# Designing an antibody against an Enterococcus epimerase/dehydratase

The target is an Enterococcus protein of the NAD-dependent epimerase/dehydratase family. The site combines helical residues, including K97, A101, F136 and K139, with loops around G104 and Q140 to P143. The binder is an antibody Fv. All structures and binding effects here are computed, not measured.

Target sequence: MNKRVVIFGGSGFVGQSIAKQLATAEYQVISISRSGKPKQVEPWMEQVTWVRADVFTPTDWQEHVKSGDVLIDAIGLLVENKAKQLTYQRYHYELVKLMVASLGSSQPDLFIYVSAAHGLPFHQGYLYWKKQAEAFLEKQSFPVAFIKPSLLYGEGRKYSRAMARMILFSKKLPIIQQALTPIKPQPVEKVGVAVQQAIKQSLKGDRYES

Starting antibody: VH: EVQLVESGGGLVQPGKSLKLSCEASGFTFSDYNMHWVRQAPGRGLESVAYIHKRSTKIKYADAVKGRFTVSRDNAKNLLFLQMNILKSEDTAMYYCARQPGKRLYWGQGTMVTVSS VL: DIQMTQSPSSLPASLGDRVTINCQASQDIYGAVNWYQQKPGKAPKLLIYYANKLEDGVPSRFSGSGSGRDSSFTISSLESEDIGSYYCQQGSELPLTFGPGTKLEIK

Computed backbone of the complex, before any changes:
Amino acid sequence: MNKRVVIFGGSGFVGQSIAKQLATAEYQVISISRSGKPKQVEPWMEQVTWVRADVFTPTDWQEHVKSGDVLIDAIGLLVENKAKQLTYQRYHYELVKLMVASLGSSQPDLFIYVSAAHGLPFHQGYLYWKKQAEAFLEKQSFPVAFIKPSLLYGEGRKYSRAMARMILFSKKLPIIQQALTPIKPQPVEKVGVAVQQAIKQSLKGDRYES
Amino acid sequence: EVQLVESGGGLVQPGKSLKLSCEASGFTFSDYNMHWVRQAPGRGLESVAYIHKRSTKIKYADAVKGRFTVSRDNAKNLLFLQMNILKSEDTAMYYCARQPGKRLYWGQGTMVTVSS
Amino acid sequence: DIQMTQSPSSLPASLGDRVTINCQASQDIYGAVNWYQQKPGKAPKLLIYYANKLEDGVPSRFSGSGSGRDSSFTISSLESEDIGSYYCQQGSELPLTFGPGTKLEIK
């Protein structure tokens, strides 16, 4: 009798870390993402229900969300492209409002939003629109948790891994330390662990038979 | 049959305290978010307090923040509203309400009159 | 907080009339609007939820619609038992907020 967890964006970089952590911990994991099941298949992925859906089209995914679910928004946009309607406002804030509105009468036990610890240099609006989503979620009747990672690196992003190492080395240089101080590179696996801990803490006192 | 029965209302002087109770029956109380909603005589409905089914989220109307405390005892099927530093504008019928989804089902209310 | 406005504030009507009450939120509420009837001395009673869904046991002469910020409530043919006050309520965000009410009276 496993707790259901629905991950929006479960096939992405952050989403896979969350999905792997929770599937390994025997949660019933459902991923809703545009691409569906990842191309490079790993053994843990067989434990996940991969739903191919456009999250901006609620009729594609609403049937996969039920009352009592834990919902996780792992969808994020690093770099804007306004010509393709890839904006921080749309992906960090408007999408969250659409998700919540599309729940209808469904009531999640917990909504986890992957936010951010800090802004991105030269990417104005990145943190602002994540904070607008946080404020919106705080006004919902269901409990919320915010996971606020810094720069994430991992096996699926070799560029991010190299950048994290360069930032850690550069912080030892006095001249540039001030510009990089808020950026604390961390492995993407820590997001999955933090999400699992947030689920455990929020559902403390619920009685689930093992 | 679902029932919500409020109690603890009465006449009280400004500055004093009062504790309201709501006893739930006919449903699994620990499954539902709960509200206190009030209605001053001849006036409309006003949310007072919200408490999540696990007490993990609590919200208050601005007019009562710092003075009122909502709590629940899921083992005893009880919802409470501790009202401190009562003011004449707190005079109202106080309703206990169960929230399945985004809608409300109401008890019959208990009257609180704050008057010198 | 989401402010709810409601019109008209008072509605005298004749038996058999079609009556409509309008409600507007200060921001999008995405169809999360409910309608309650309150008779004198009684607790509010849910009639319509999620803009257009009829509560069990409520007569089919009651209906609702709504999108975005706007919603309406309709009684297709007014009956004498329908006198009372009617409130819209948004369920989109805490605190839950109510319209100021419409007092429905039979002429």

H: and L: mark the antibody's heavy and light chains, each numbered sequentially, and unprefixed residues belong to the target. Each variant is made from, and compared with, the best design so far.

## H:H52M/L:L94S

What do methionine in CDR-H2 and serine in CDR-L3 do? Computed binding goes down sharply. The methionine extends histidine's contact with P143 to S141 and F142. The serine keeps the backbone hydrogen bond to K139 but gives up leucine's packing along K139, Q140 and S141, and H:Y50 loses hold of S141. Lost packing may explain the drop, though either mutation could be responsible.

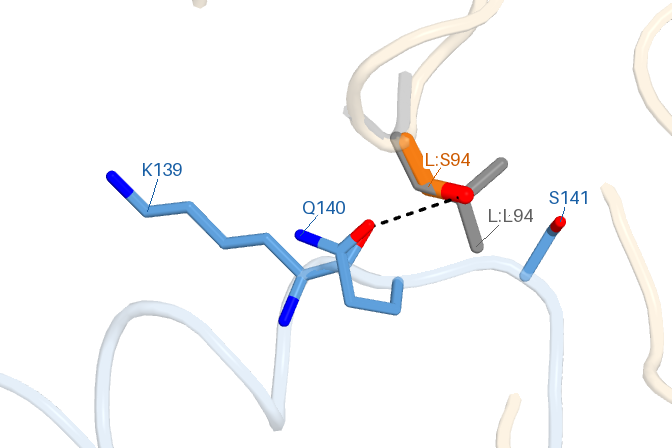
L:L94S beside K139, Q140 and S141, with the old side chain gray, the new one orange and target residues blue. In every panel, a dashed line is a polar contact in that particular model; the discussion ignores those that don't recur across predictions.

## L:Y50L

Can leucine stand in for this CDR-L2 tyrosine? The variant ranks about the same and is not kept. Leucine still rests against G104 but cannot hydrogen bond to its backbone, suggesting that bond adds little.

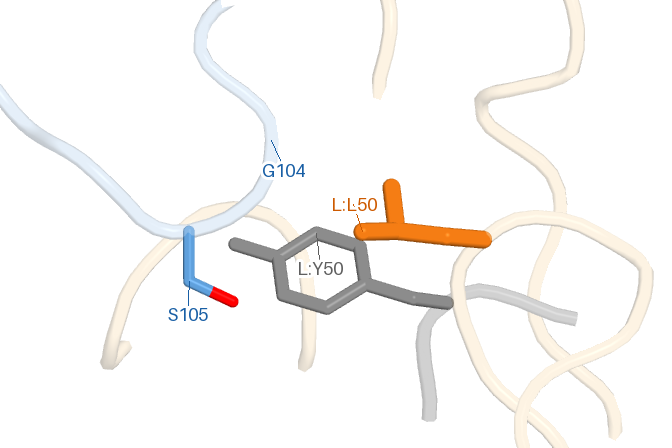
L:Y50L near G104 and S105.

## H:Q99A

What if this CDR-H3 glutamine shrinks to alanine? The variant comes out ahead in the prediction and is carried forward. Glutamine only grazes S141, and alanine makes no lasting contact. The benefit may be indirect, through the loop settling differently: H:K102 now hydrogen bonds to Q140, and H:R103 to S105.

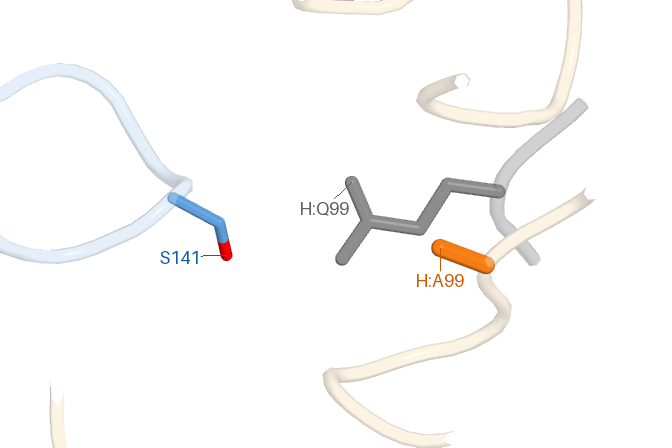
H:Q99A near S141.

## L:S92G/L:L94V

How does CDR-L3 fare with smaller residues? It is less likely to bind, by the model, so the variant is dropped. Both positions retain their backbone hydrogen bonds, but valine touches only S141 where leucine also covered K139 and Q140. L:E93 also loses its salt bridge to K139. Shorter reach or glycine's flexibility could be the cause.

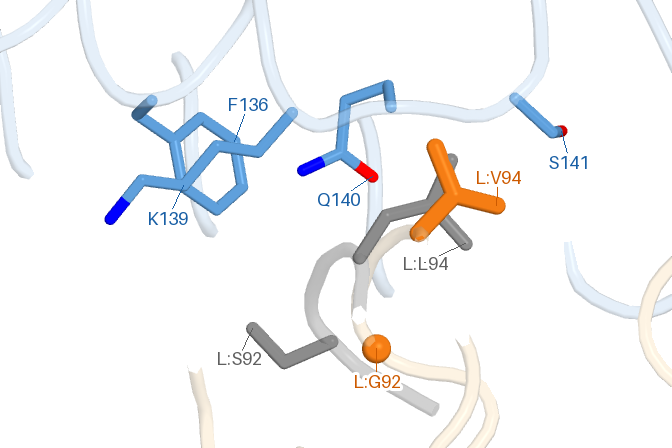
L:S92G/L:L94V beside F136, K139, Q140 and S141.

## H:R103K

Does swapping one positive residue for another in CDR-H3 matter? Computed binding holds steady, and arginine stays. Lysine makes the same hydrogen bond to S105, so either donor seems adequate.

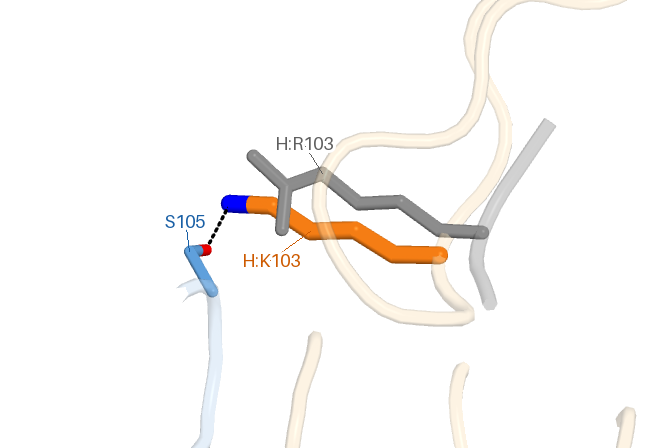
H:R103K beside S105.

## H:K57L/H:K102I

What happens when lysines in CDR-H2 and CDR-H3 turn hydrophobic? The ranking hardly moves, and neither mutation is kept. At H:57, hydrogen bonds to the backbone of E138, Q140 and F142 give way to packing against S141 and F142. At H:102, isoleucine loses contact with Q140. The new packing may offset these losses, or the bonds may be worth little.

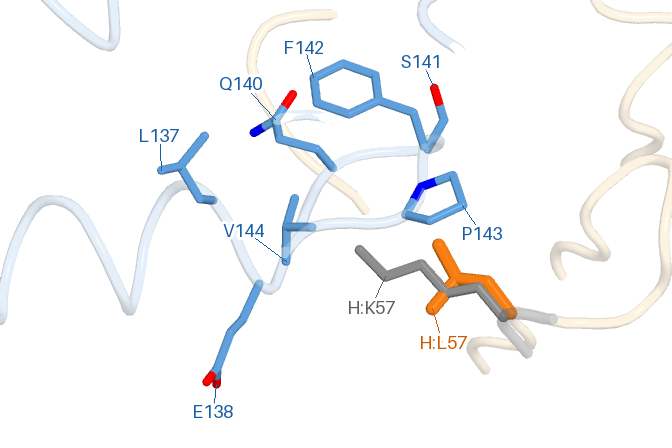
H:K57L beside L137, E138 and the stretch from Q140 to V144.

## L:Y30K/L:L94P

How do lysine in CDR-L1 and proline in CDR-L3 affect the complex? The variant ranks far worse, and its placement on the target is too uncertain to read contacts from. Previously, L:Y30 lay against K97 and L:L94 bonded to the K139 backbone. Lysine might repel K97, and proline lacks a backbone NH to donate, but both explanations are conjecture.

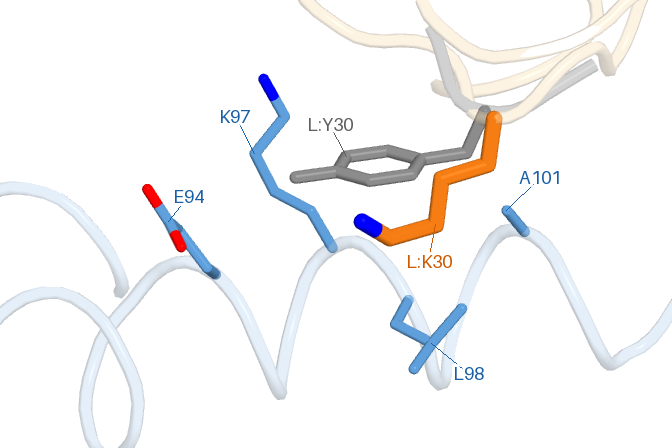
L:Y30K near E94, K97, L98 and A101, with the variant overlaid on the earlier design's pose.

## L:S92F

What does an aromatic ring do at this CDR-L3 position? It is expected to enhance affinity, and the variant becomes the best design so far. Serine offers only a backbone hydrogen bond to Q140. Phenylalanine keeps that bond and nestles against K97, A101 and F136, while L:Y30 gains contact with L98 and A101. Covering this largely nonpolar patch probably outweighs losing the bond from H:R103 to S105.

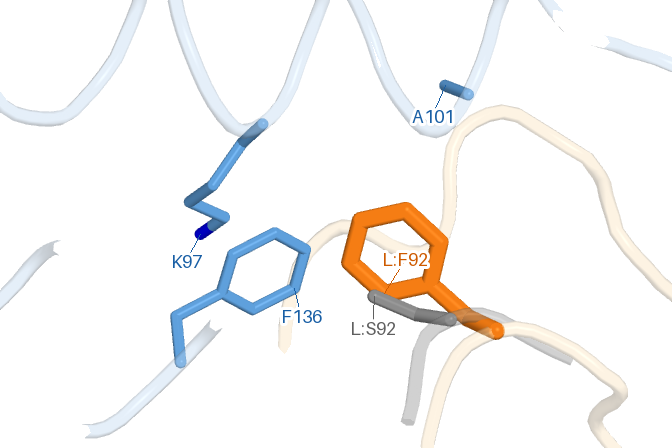
L:S92F beside K97, A101 and F136.

## H:H52Y/L:F92L

What about tyrosine in CDR-H2 together with leucine in CDR-L3? Computed binding goes up, and both mutations are carried forward. Tyrosine lies against P143 as histidine did, a common pairing of ring and proline. Leucine keeps A101 and F136 but releases K97, which now hydrogen bonds to L:Q27, and H:R103 regains S105. The credit cannot be divided between the mutations.

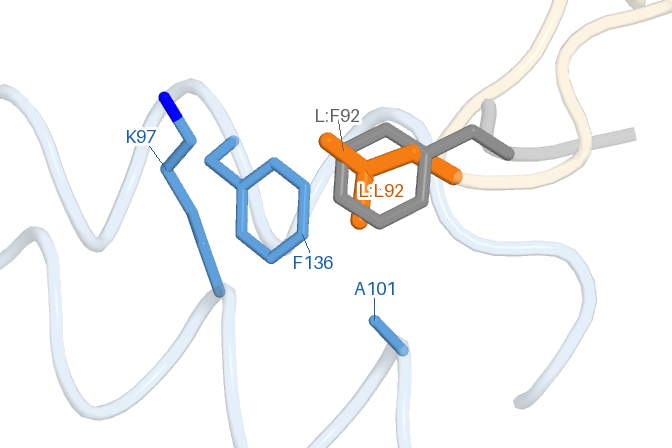
L:F92L beside K97, A101 and F136.

## L:L92W

How does tryptophan compare with leucine here? It comes out behind in the prediction, so leucine stays. Tryptophan touches K97 as well as A101 and F136, but L:Q27 loses its bond to K97, L:Y30 trades packing there for a hydrogen bond, and H:R103 leaves S105. The larger ring may crowd its neighbors.

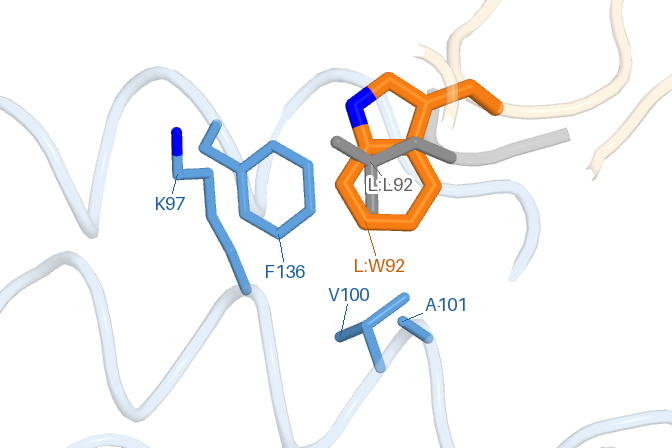
L:L92W among K97, V100, A101 and F136.

## H:R54Y/L:L92S

What follows from tyrosine in CDR-H2 and a return to serine in CDR-L3? The pair is expected to reduce affinity greatly. Tyrosine touches D206 but cannot form arginine's salt bridge with it. Serine retains the backbone bond to Q140 while uncovering A101 and F136. The earlier gain from L:S92F makes that bare patch a likely contributor.

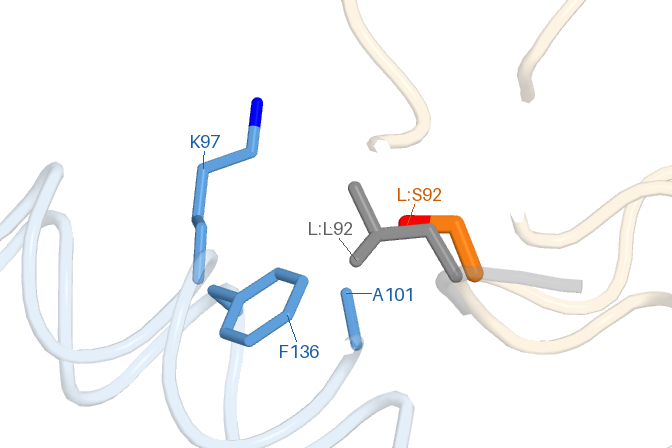
L:L92S near K97, A101 and F136.

## H:R54N

Does this CDR-H2 position need its charge? The variant ranks level with the best design so far and is set aside. Asparagine replaces the salt bridge to D206 with a hydrogen bond. The charge seems dispensable, which points further toward L:L92S as the cause of the preceding drop.

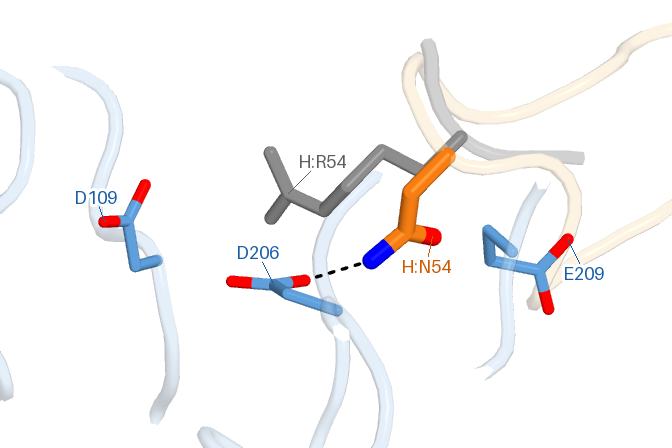
H:R54N near D109, D206 and E209.

## H:Y50R/H:G101L

What do arginine in CDR-H2 and leucine in CDR-H3 bring? The variant is much less likely to bind, by the model. Arginine loses tyrosine's packing and hydrogen bond at S141. Leucine presses against S105 and Q107, where glycine only brushed G104 and Q107. A poorly accommodated charge or added bulk in the loop could each be at fault.

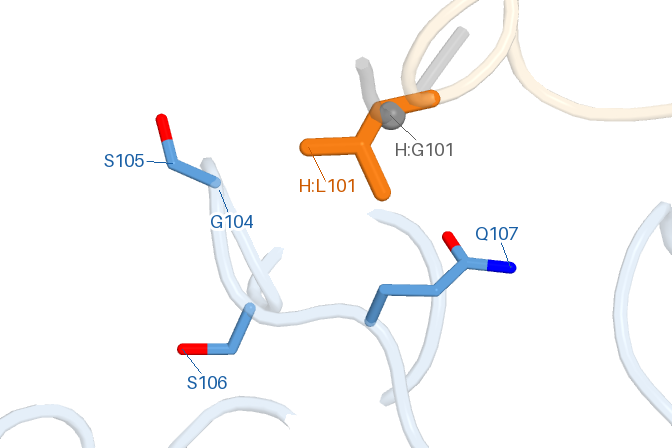
H:G101L beside G104, S105, S106 and Q107.

## H:Y50P/H:Y52D

What if both these CDR-H2 tyrosines go? Computed binding is essentially unchanged, and the tyrosines are retained. Proline makes no stable contact, and aspartate leaves P143 and just skims S141. New hydrogen bonds from H:N33 to S141 may compensate. Losing the H:Y50 contacts therefore seems insufficient to explain the preceding result.

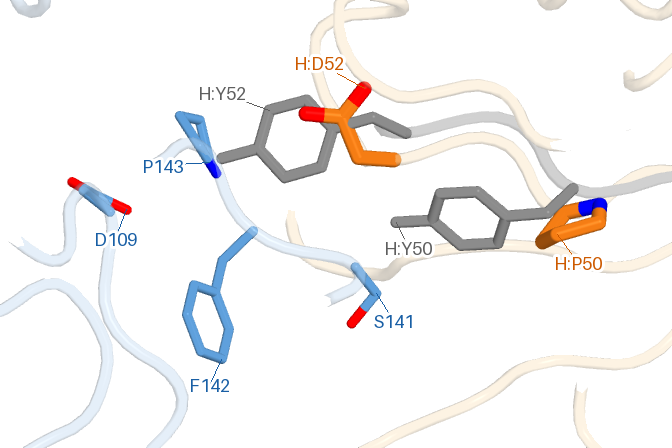
H:Y50P/H:Y52D near D109, S141, F142 and P143.

## H:Y50F

Does this tyrosine's hydroxyl matter? The variant ranks much the same and is not adopted. Phenylalanine still sits against S141, and H:N33 takes over hydrogen bonding to that backbone, apparently making the hydroxyl replaceable.

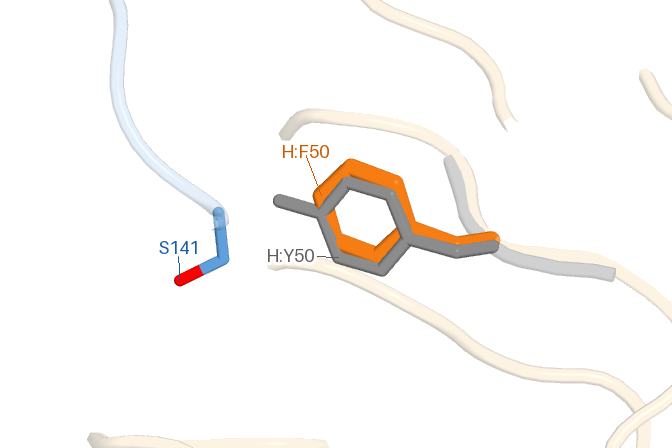
H:Y50F beside S141.

## L:Y50T

How does a small polar residue do in CDR-L2? It comes out even in the prediction, and tyrosine remains. Threonine gives up both the packing and the hydrogen bond at G104. Together with L:Y50L, this suggests the position contributes little.

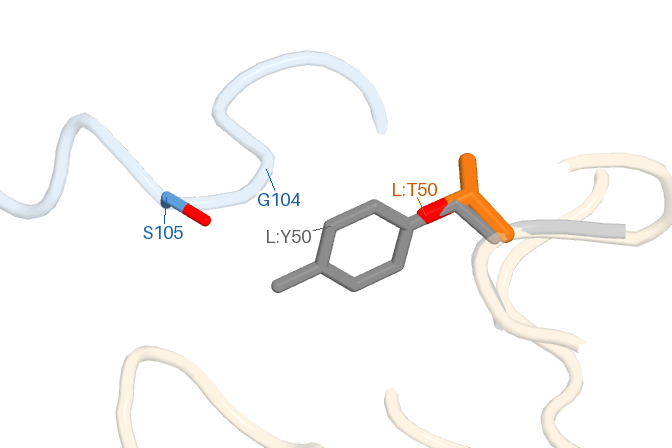
L:Y50T near G104 and S105.

## H:R54H

Can histidine replace the CDR-H2 arginine? No real change in affinity is expected, and arginine is kept. Histidine touches D206 without a salt bridge, again implying that the charge is optional.

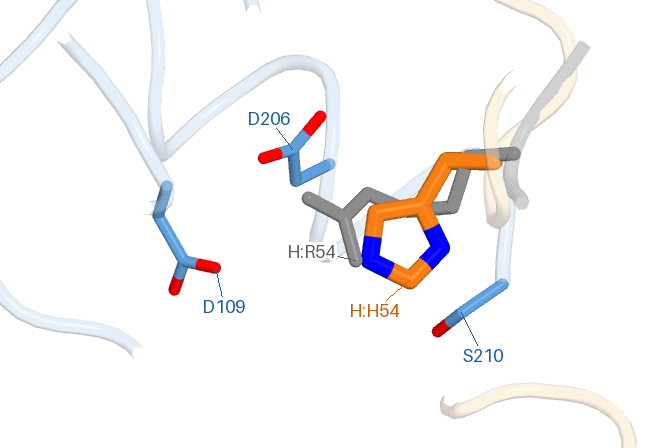
H:R54H near D109, D206 and S210.

## The resulting design

The best design overall carries H:H52Y, H:Q99A and L:S92L. It ranks far better than the starting antibody, and its interface is predicted with confidence.

Final antibody: VH: EVQLVESGGGLVQPGKSLKLSCEASGFTFSDYNMHWVRQAPGRGLESVAYIYKRSTKIKYADAVKGRFTVSRDNAKNLLFLQMNILKSEDTAMYYCARAPGKRLYWGQGTMVTVSS VL: DIQMTQSPSSLPASLGDRVTINCQASQDIYGAVNWYQQKPGKAPKLLIYYANKLEDGVPSRFSGSGSGRDSSFTISSLESEDIGSYYCQQGLELPLTFGPGTKLEIK

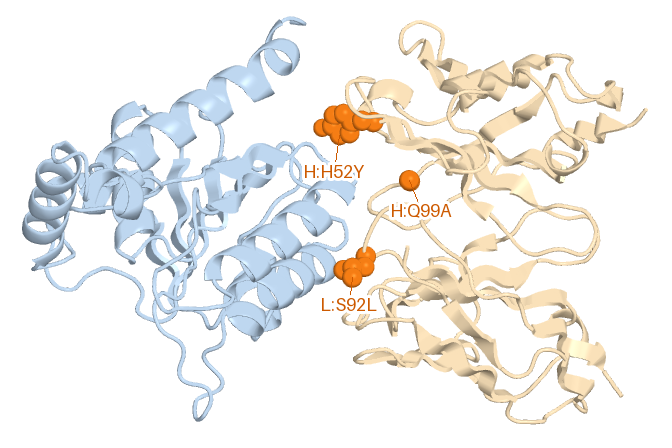
The final complex, with the target pale blue, the binder pale orange and side chains that differ from the start as orange spheres.

## What does this target want from a binder?

The predictions favor an interface centered on CDR-L3. L:92 does best with a medium-sized hydrophobic side chain covering A101 and F136. Leucine and phenylalanine both serve, whereas serine leaves the patch bare and tryptophan appears too large. Beside it, L:E93 pairs with K139, and leucine at L:94 bonds to the K139 backbone while lying along K139 to S141. Every variant replacing that leucine ranks worse, although each carries another mutation.

In the heavy chain, the predictions favor alanine over glutamine at H:99, and tyrosine at H:52 is retained against P143 without being shown essential. Polar contacts from L:50, H:54, H:57, H:102 and H:103 look replaceable, as does the H:Y50 hydroxyl. The model argues against shrinking the hydrophobic CDR-L3 side chains, and against the pairs L:Y30K/L:L94P and H:Y50R/H:G101L, whose individual effects remain unresolved.